# Mutations in a nanobody against tetrahydropyridine-2-carboxylate N-succinyltransferase

The starting design is a 123-residue nanobody modeled against a largely hydrophobic surface of 2,3,4,5-tetrahydropyridine-2-carboxylate N-succinyltransferase from Pseudomonadota.

Target sequence: MGIGGVLEPLQANPTIIEDNCFIGARSEVVEGVIVEENSVISMGVYIGQSTKIYNRETGEVTYGRIPAGSVVVSGSLPSACGKYSLYCAVIVKRVDAKTRAKTGINELLRNAE

Starting nanobody: EVQLVESGGGLVQPGRSLTLSCAASGFTSGIIIMGWYRQAPGKQRELVAAILASMTTYADSVKGRFTISRDNAKNSIYLQMNSLRPEDTALYYCAIHIIAVGPGLRDKKRSYWGQGTQVTVSS

Modelled complex:
Amino acid sequence: MGIGGVLEPLQANPTIIEDNCFIGARSEVVEGVIVEENSVISMGVYIGQSTKIYNRETGEVTYGRIPAGSVVVSGSLPSACGKYSLYCAVIVKRVDAKTRAKTGINELLRNAE
Amino acid sequence: EVQLVESGGGLVQPGRSLTLSCAASGFTSGIIIMGWYRQAPGKQRELVAAILASMTTYADSVKGRFTISRDNAKNSIYLQMNSLRPEDTALYYCAIHIIAVGPGLRDKKRSYWGQGTQVTVSS
């Protein structure tokens, strides 16, 4: 009767979704990715461990972790040759927990044209 | 194609409650901010409440009385309006703001509006 327990695979790196996160429809956050608290993953976003995460506020590309309070959308970065674009996740804005609700929504609406 | 259908307006007495609903369809990606706006005769349209995921914002005049909520499975938002006052009388519009970004810092916003549903608080 112990055969089932012996055959269970070892756990891979888990996906960690911290408190108060929202994962939009048609999005996927893959094993090993960490989404820190109060983040919003918008509709249609894929984040794997090899997915570039472009922070448009800093210009940095990172992997595997969405910092606290991030609002994330799908996007693309140009290839080195410029002939095509490669998928990425984009951190549009980070919203601290203290002013999250009112300021964050208003800033997103104001920054868009 | 994005479509918005509001319902739930009507004539109510001061102090009573009303629930507005808005069914939305036709969008598949981007930052989705949904909200309620109102316009009284002779006044400009003003934001009443908006929601993005779990984040909400309210006009000061409705805080504590109105609550916005979202049902992601039905792509619907609701506005629970409690303790209604005559000054809440207005045409209420559901709105969706879809924000998308590309490489660099260019944001694009497309806004969609419903037809409006009348709320009248009798005086």

Residues are numbered sequentially along each chain, not by an antibody scheme. CDR1 lies against the target's loop residues Arg26 and Met43 and strand residues Val71 and Val73. CDR2 spans from target Phe22 and Val40 to the helix carrying Ile105, while CDR3 reaches target Arg56, Val73, Leu108, Leu109 and Ala112. All structures and effects on binding are computed, and none has been tested experimentally.

## Leucine in place of Ile31

Predicted affinity rises with leucine in place of Ile31 in CDR1, and the mutation is carried forward. Isoleucine touches target Val71 and Val73; leucine keeps Val71 and trades Val73 for Ser42 and Leu108. Binder Leu105 also gains target Leu77. Branching farther from the backbone probably fits this patch better.

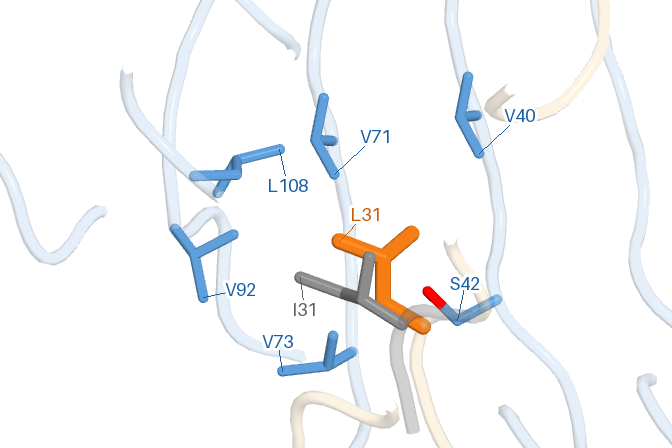
Leucine (orange) in place of Ile31 (gray), with target residues in blue, including Ser42, Val71, Val73 and Leu108. In every panel, a dashed line is a polar contact in that particular model; the text counts only contacts that most of the models share.

## Methionine in place of Ala53

Methionine in place of Ala53 in CDR2 is expected to hurt badly, so alanine stays. Its methyl group rests against target Phe22 and Val40, whereas the mutant cannot be placed reliably on the target. The longer side chain may lack room.

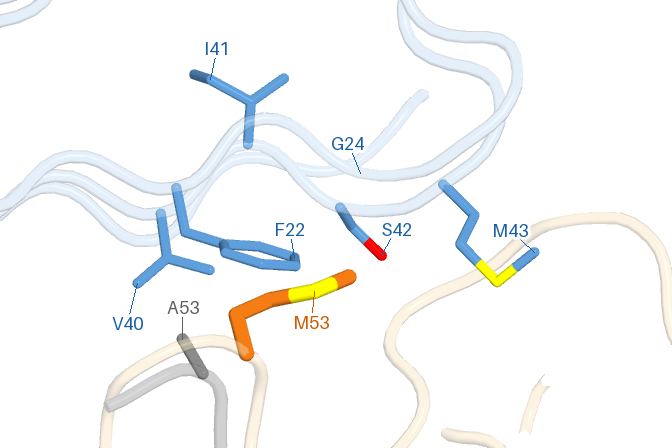
Methionine in place of Ala53, with target Phe22, Val40 and Met43.

## Alanine in place of Gly30

With alanine in place of Gly30 in CDR1, predicted affinity falls steeply, and the mutation is dropped. Glycine forms a backbone-to-backbone hydrogen bond with target Met43, but the mutant has no dependable binding geometry. Even a methyl group may crowd this close approach or disfavor the backbone shape it requires.

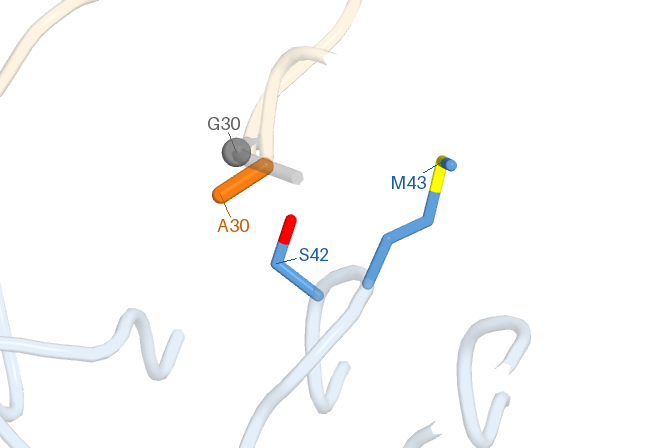
Alanine in place of Gly30, with target Ser42 and Met43.

## Valine in place of Thr28

Valine in place of Thr28 in CDR1 is expected to hurt greatly and is not kept. Threonine lies against target Arg26, while valine contacts target Met43. Binder Phe27 loses that methionine, and binder Met55 loses target Ile105. Since valine and threonine are similar in size, the hydroxyl may help position the loop.

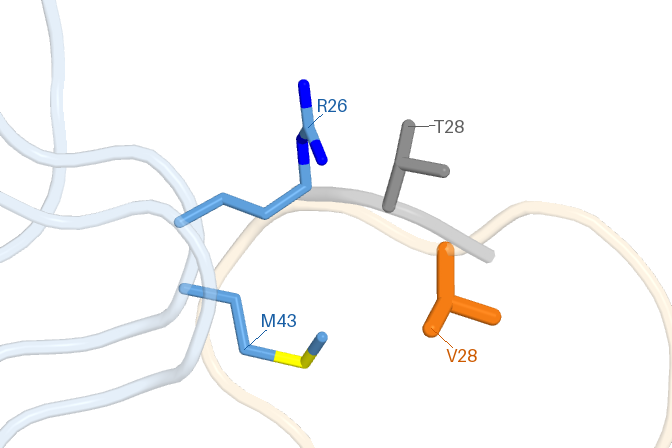
Valine in place of Thr28, with target Arg26 and Met43.

## Phenylalanine in place of Ala53

Phenylalanine in place of Ala53 sends predicted affinity far below that of the best design so far. Alanine's fit against target Phe22 and Val40 gives way to an uncertain placement of the binder. The ring is hydrophobic like those neighbors but, as with methionine, probably too large.

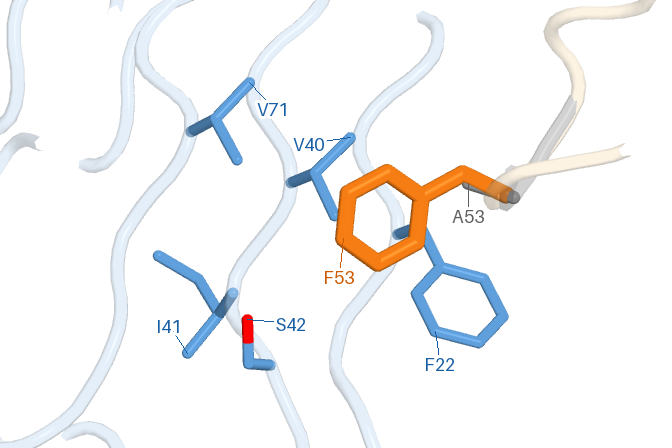
Phenylalanine in place of Ala53, overlaid on the earlier design's pose, with target Phe22, Val40 and Val71.

## Tyrosine in place of Gly30

Predicted affinity falls sharply with tyrosine in place of Gly30, and glycine remains. No convincing complex emerges to preserve the hydrogen bond with target Met43. A site that does not accept alanine seems unlikely to accommodate an aromatic ring.

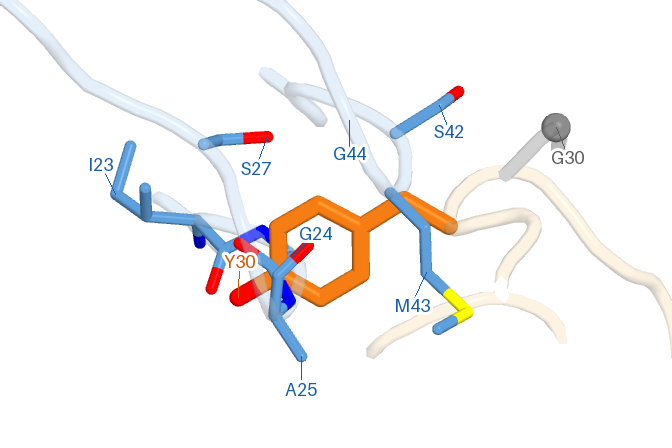
Tyrosine in place of Gly30, overlaid on the earlier design's pose, with target Gly24, Ser42, Met43 and Gly44.

## Tryptophan in place of His97

In CDR3, tryptophan in place of His97 is expected to hurt severely and is set aside. Histidine leans on Leu109 of the target helix. The larger ring may not fit there, though the mutant's position is too uncertain to show the cause.

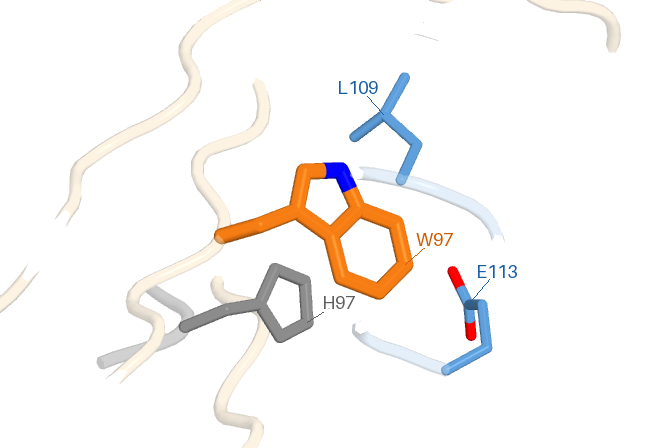
Tryptophan in place of His97, with target Leu109 and Glu113.

## Leucine in place of Gly104

Leucine in place of Gly104 in CDR3 leaves predicted affinity about the same and is not adopted. Neither residue touches the target consistently, so the added hydrophobic surface apparently finds no partner.

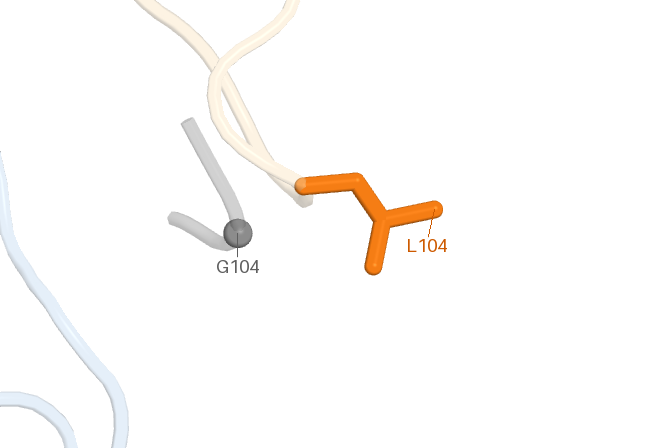
Leucine in place of Gly104, with no target residue close enough to draw.

## Lysine in place of Leu105

Predicted affinity falls with lysine in place of Leu105 in CDR3, so leucine stays. In the best design so far it nestles against target Tyr54 and Leu77, whereas lysine holds no lasting contact. Binder Ile33 gains target Ile105, and binder Asp107 gains a backbone hydrogen bond with target Glu113, but these seem not to repay the lost hydrophobic packing.

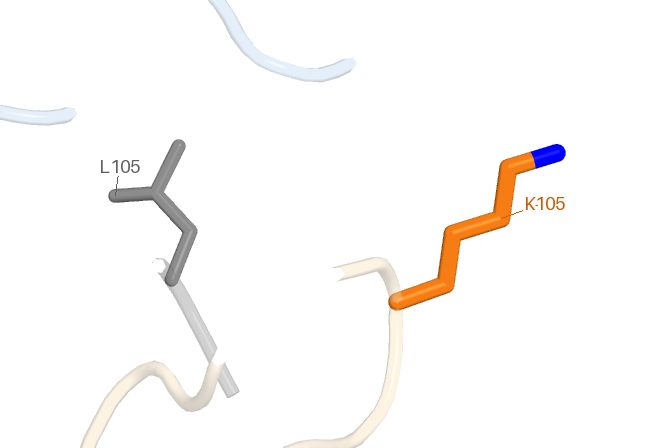
Lysine in place of Leu105, with the old binder overlaid on the new pose and no target residue near enough to draw.

## Leucine in place of Val101

Leucine in place of Val101 in CDR3 is expected to help, and this mutant becomes the best design so far. Valine reaches only target Val73, while leucine also meets Val90 and Val92. Binder Leu105 shifts from target Leu77 to Val90. The extra reach plausibly covers more of the nonpolar face of these strands.

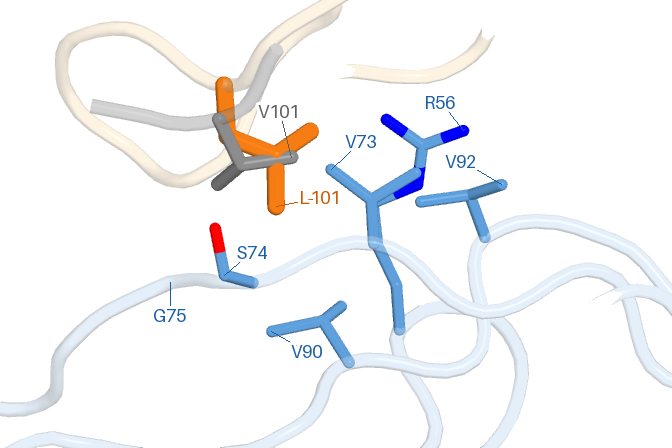
Leucine in place of Val101, with target Val73, Val90 and Val92.

## Lysine in place of Gly30

Lysine in place of Gly30 brings a large fall in predicted affinity and is discarded. Where glycine bonds to the backbone of target Met43, the mutant finds no trustworthy fit. Small, aromatic and charged replacements fare alike, suggesting that this position needs glycine's minimal size or backbone freedom.

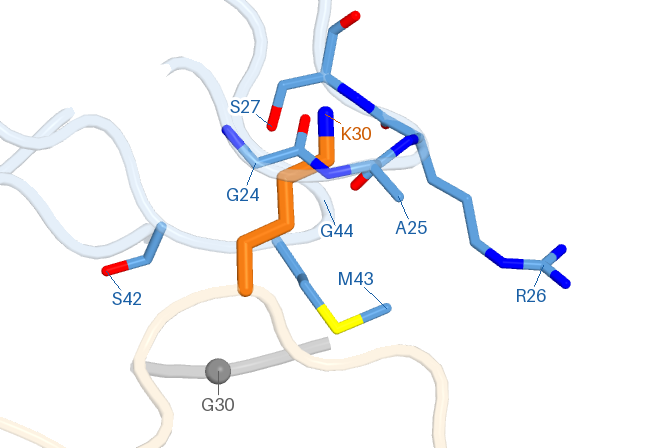
Lysine in place of Gly30, overlaid on the earlier design's pose, with target Arg26, Ser42 and Met43.

## Glycine in place of Asp107

Glycine in place of Asp107 in CDR3 is expected to hurt considerably and is not retained. It removes the side chain that forms a salt bridge with target Arg56, and the binder's orientation becomes uncertain. An emptied site, a more flexible loop or both could be responsible.

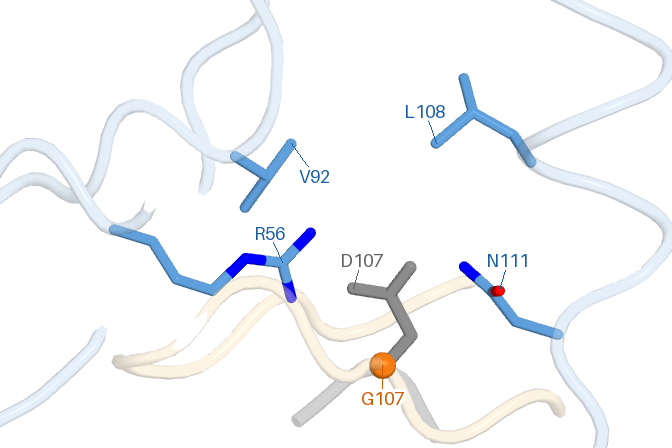
Glycine in place of Asp107, overlaid on the earlier design's pose, with target Arg56, Val92 and Leu108.

## Leucine in place of Asp107

With leucine in place of Asp107, predicted affinity rises, and the mutation joins binder Leu31 and Leu101. The salt bridge is gone, but leucine packs against target Arg56, Val92 and Ala112, and its backbone hydrogen-bonds to that of Glu113. Taken with the glycine mutant, this suggests that filling the site matters more than carrying a negative charge.

Elsewhere, binder Ile33 gains target Ile105, and binder Lys63 no longer sits close to the like-charged target Lys102; both may contribute. Binder Leu101 and Leu105 lose target Val92 and Val90, respectively.

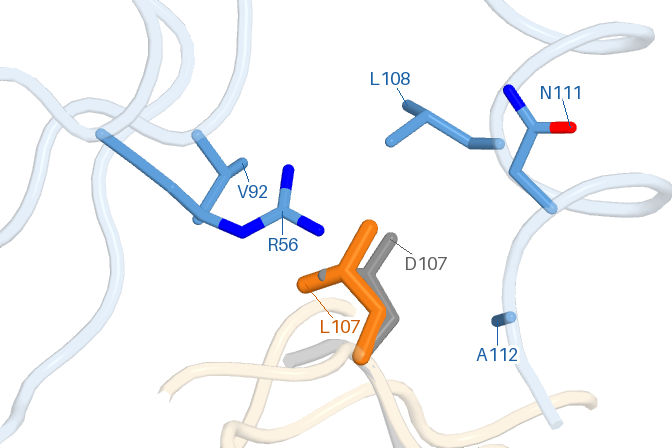
Leucine in place of Asp107, with target Arg56, Val92 and Ala112.

## Phenylalanine in place of Ser54

Predicted affinity holds about level with phenylalanine in place of Ser54 in CDR2, so serine stays. Serine has no persistent contact in the best design so far, while the ring meets target Phe22, Asn38 and Val40. The contacts do not explain why this brings no gain.

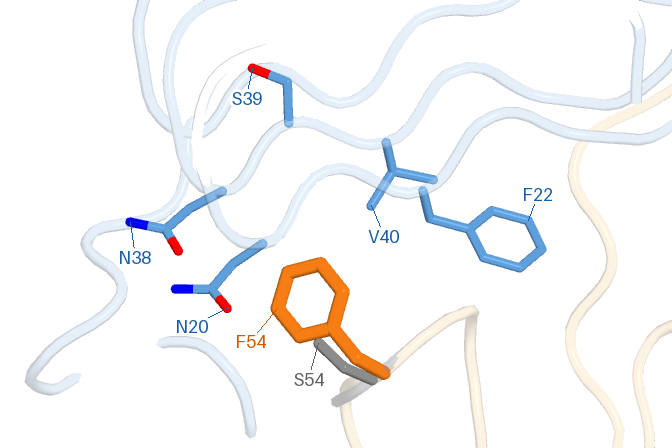
Phenylalanine in place of Ser54, with target Phe22, Asn38 and Val40.

## Asparagine in place of Leu101

Asparagine in place of Leu101 is expected to hurt, and leucine is kept. Packing against target Val73 and Val90 is exchanged for a hydrogen bond to the backbone of target Ser74, and binder Lys63 again approaches target Lys102. Although close to leucine in size, the polar amide probably suits these valines poorly.

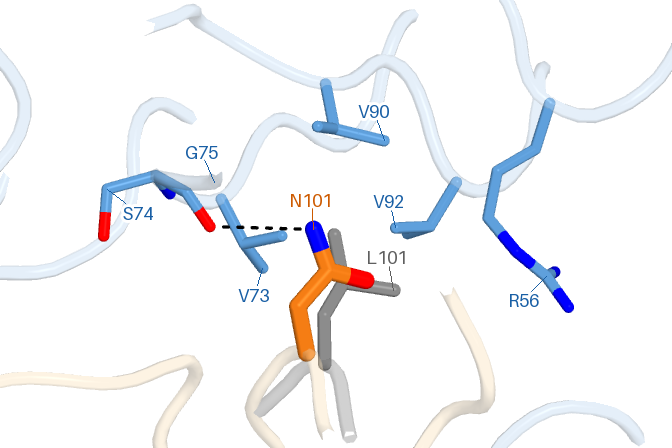
Asparagine in place of Leu101, with target Val73, Ser74 and Val90.

## Threonine in place of Ala100

Threonine in place of Ala100 in CDR3 makes little difference to predicted affinity and is left out. Neither side chain engages the target steadily. Binder Leu101 regains target Val92, without evident benefit.

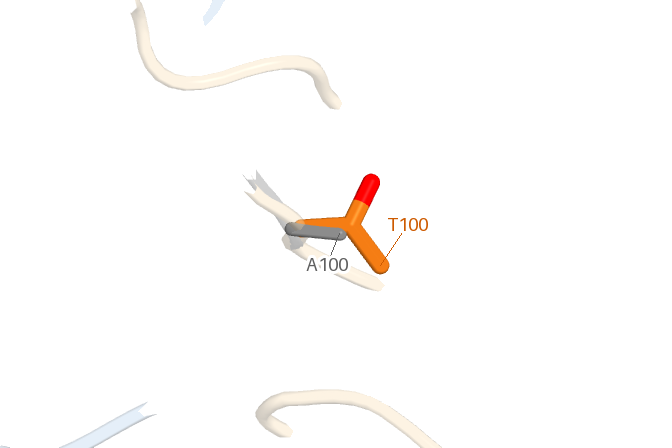
Threonine in place of Ala100, with no target residue close enough to draw.

## The final design and what the target favors

The best design overall carries leucine in place of Ile31, Val101 and Asp107. Its predicted affinity is far above that of the start, and its interface is modeled with moderate confidence.

Final nanobody: EVQLVESGGGLVQPGRSLTLSCAASGFTSGLIIMGWYRQAPGKQRELVAAILASMTTYADSVKGRFTISRDNAKNSIYLQMNSLRPEDTALYYCAIHIIALGPGLRLKKRSYWGQGTQVTVSS

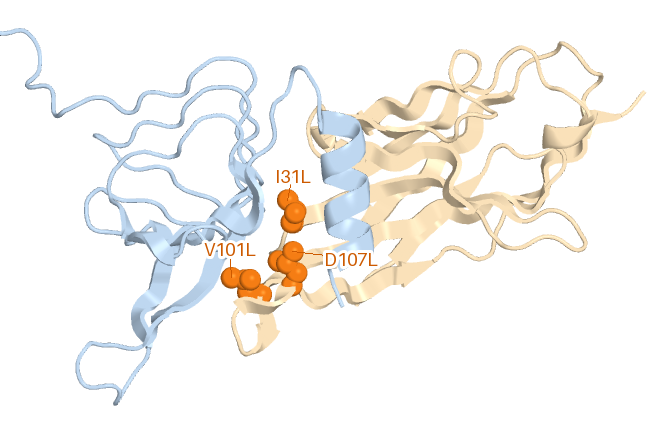
The whole final complex, with the target pale blue, the binder pale orange and the side chains that differ from the start as orange spheres.

The predictions favor hydrophobic side chains of suitable shape and reach. Binder Leu31 covers target Val71 and Leu108, binder Leu101 covers target Val73 and Val90, binder Leu105 meets target Tyr54, and binder Leu107 sits among target Arg56, Val92 and Ala112. The binder's Ile33, Leu52, Met55 and Ile99 pack along the target helix, and its Asp60 forms a salt bridge with target Lys102, though no mutant tests these positions.

Against the target's loops, the models prefer binder Gly30 for its close backbone approach, Ala53 for its small size, and Thr28 over the nonpolar valine. They argue against a side chain at binder position 30, bulk at 53, tryptophan at 97, a polar amide at 101, lysine at 105 and glycine at 107. The larger residues tried at 54, 100 and 104 offer no predicted advantage.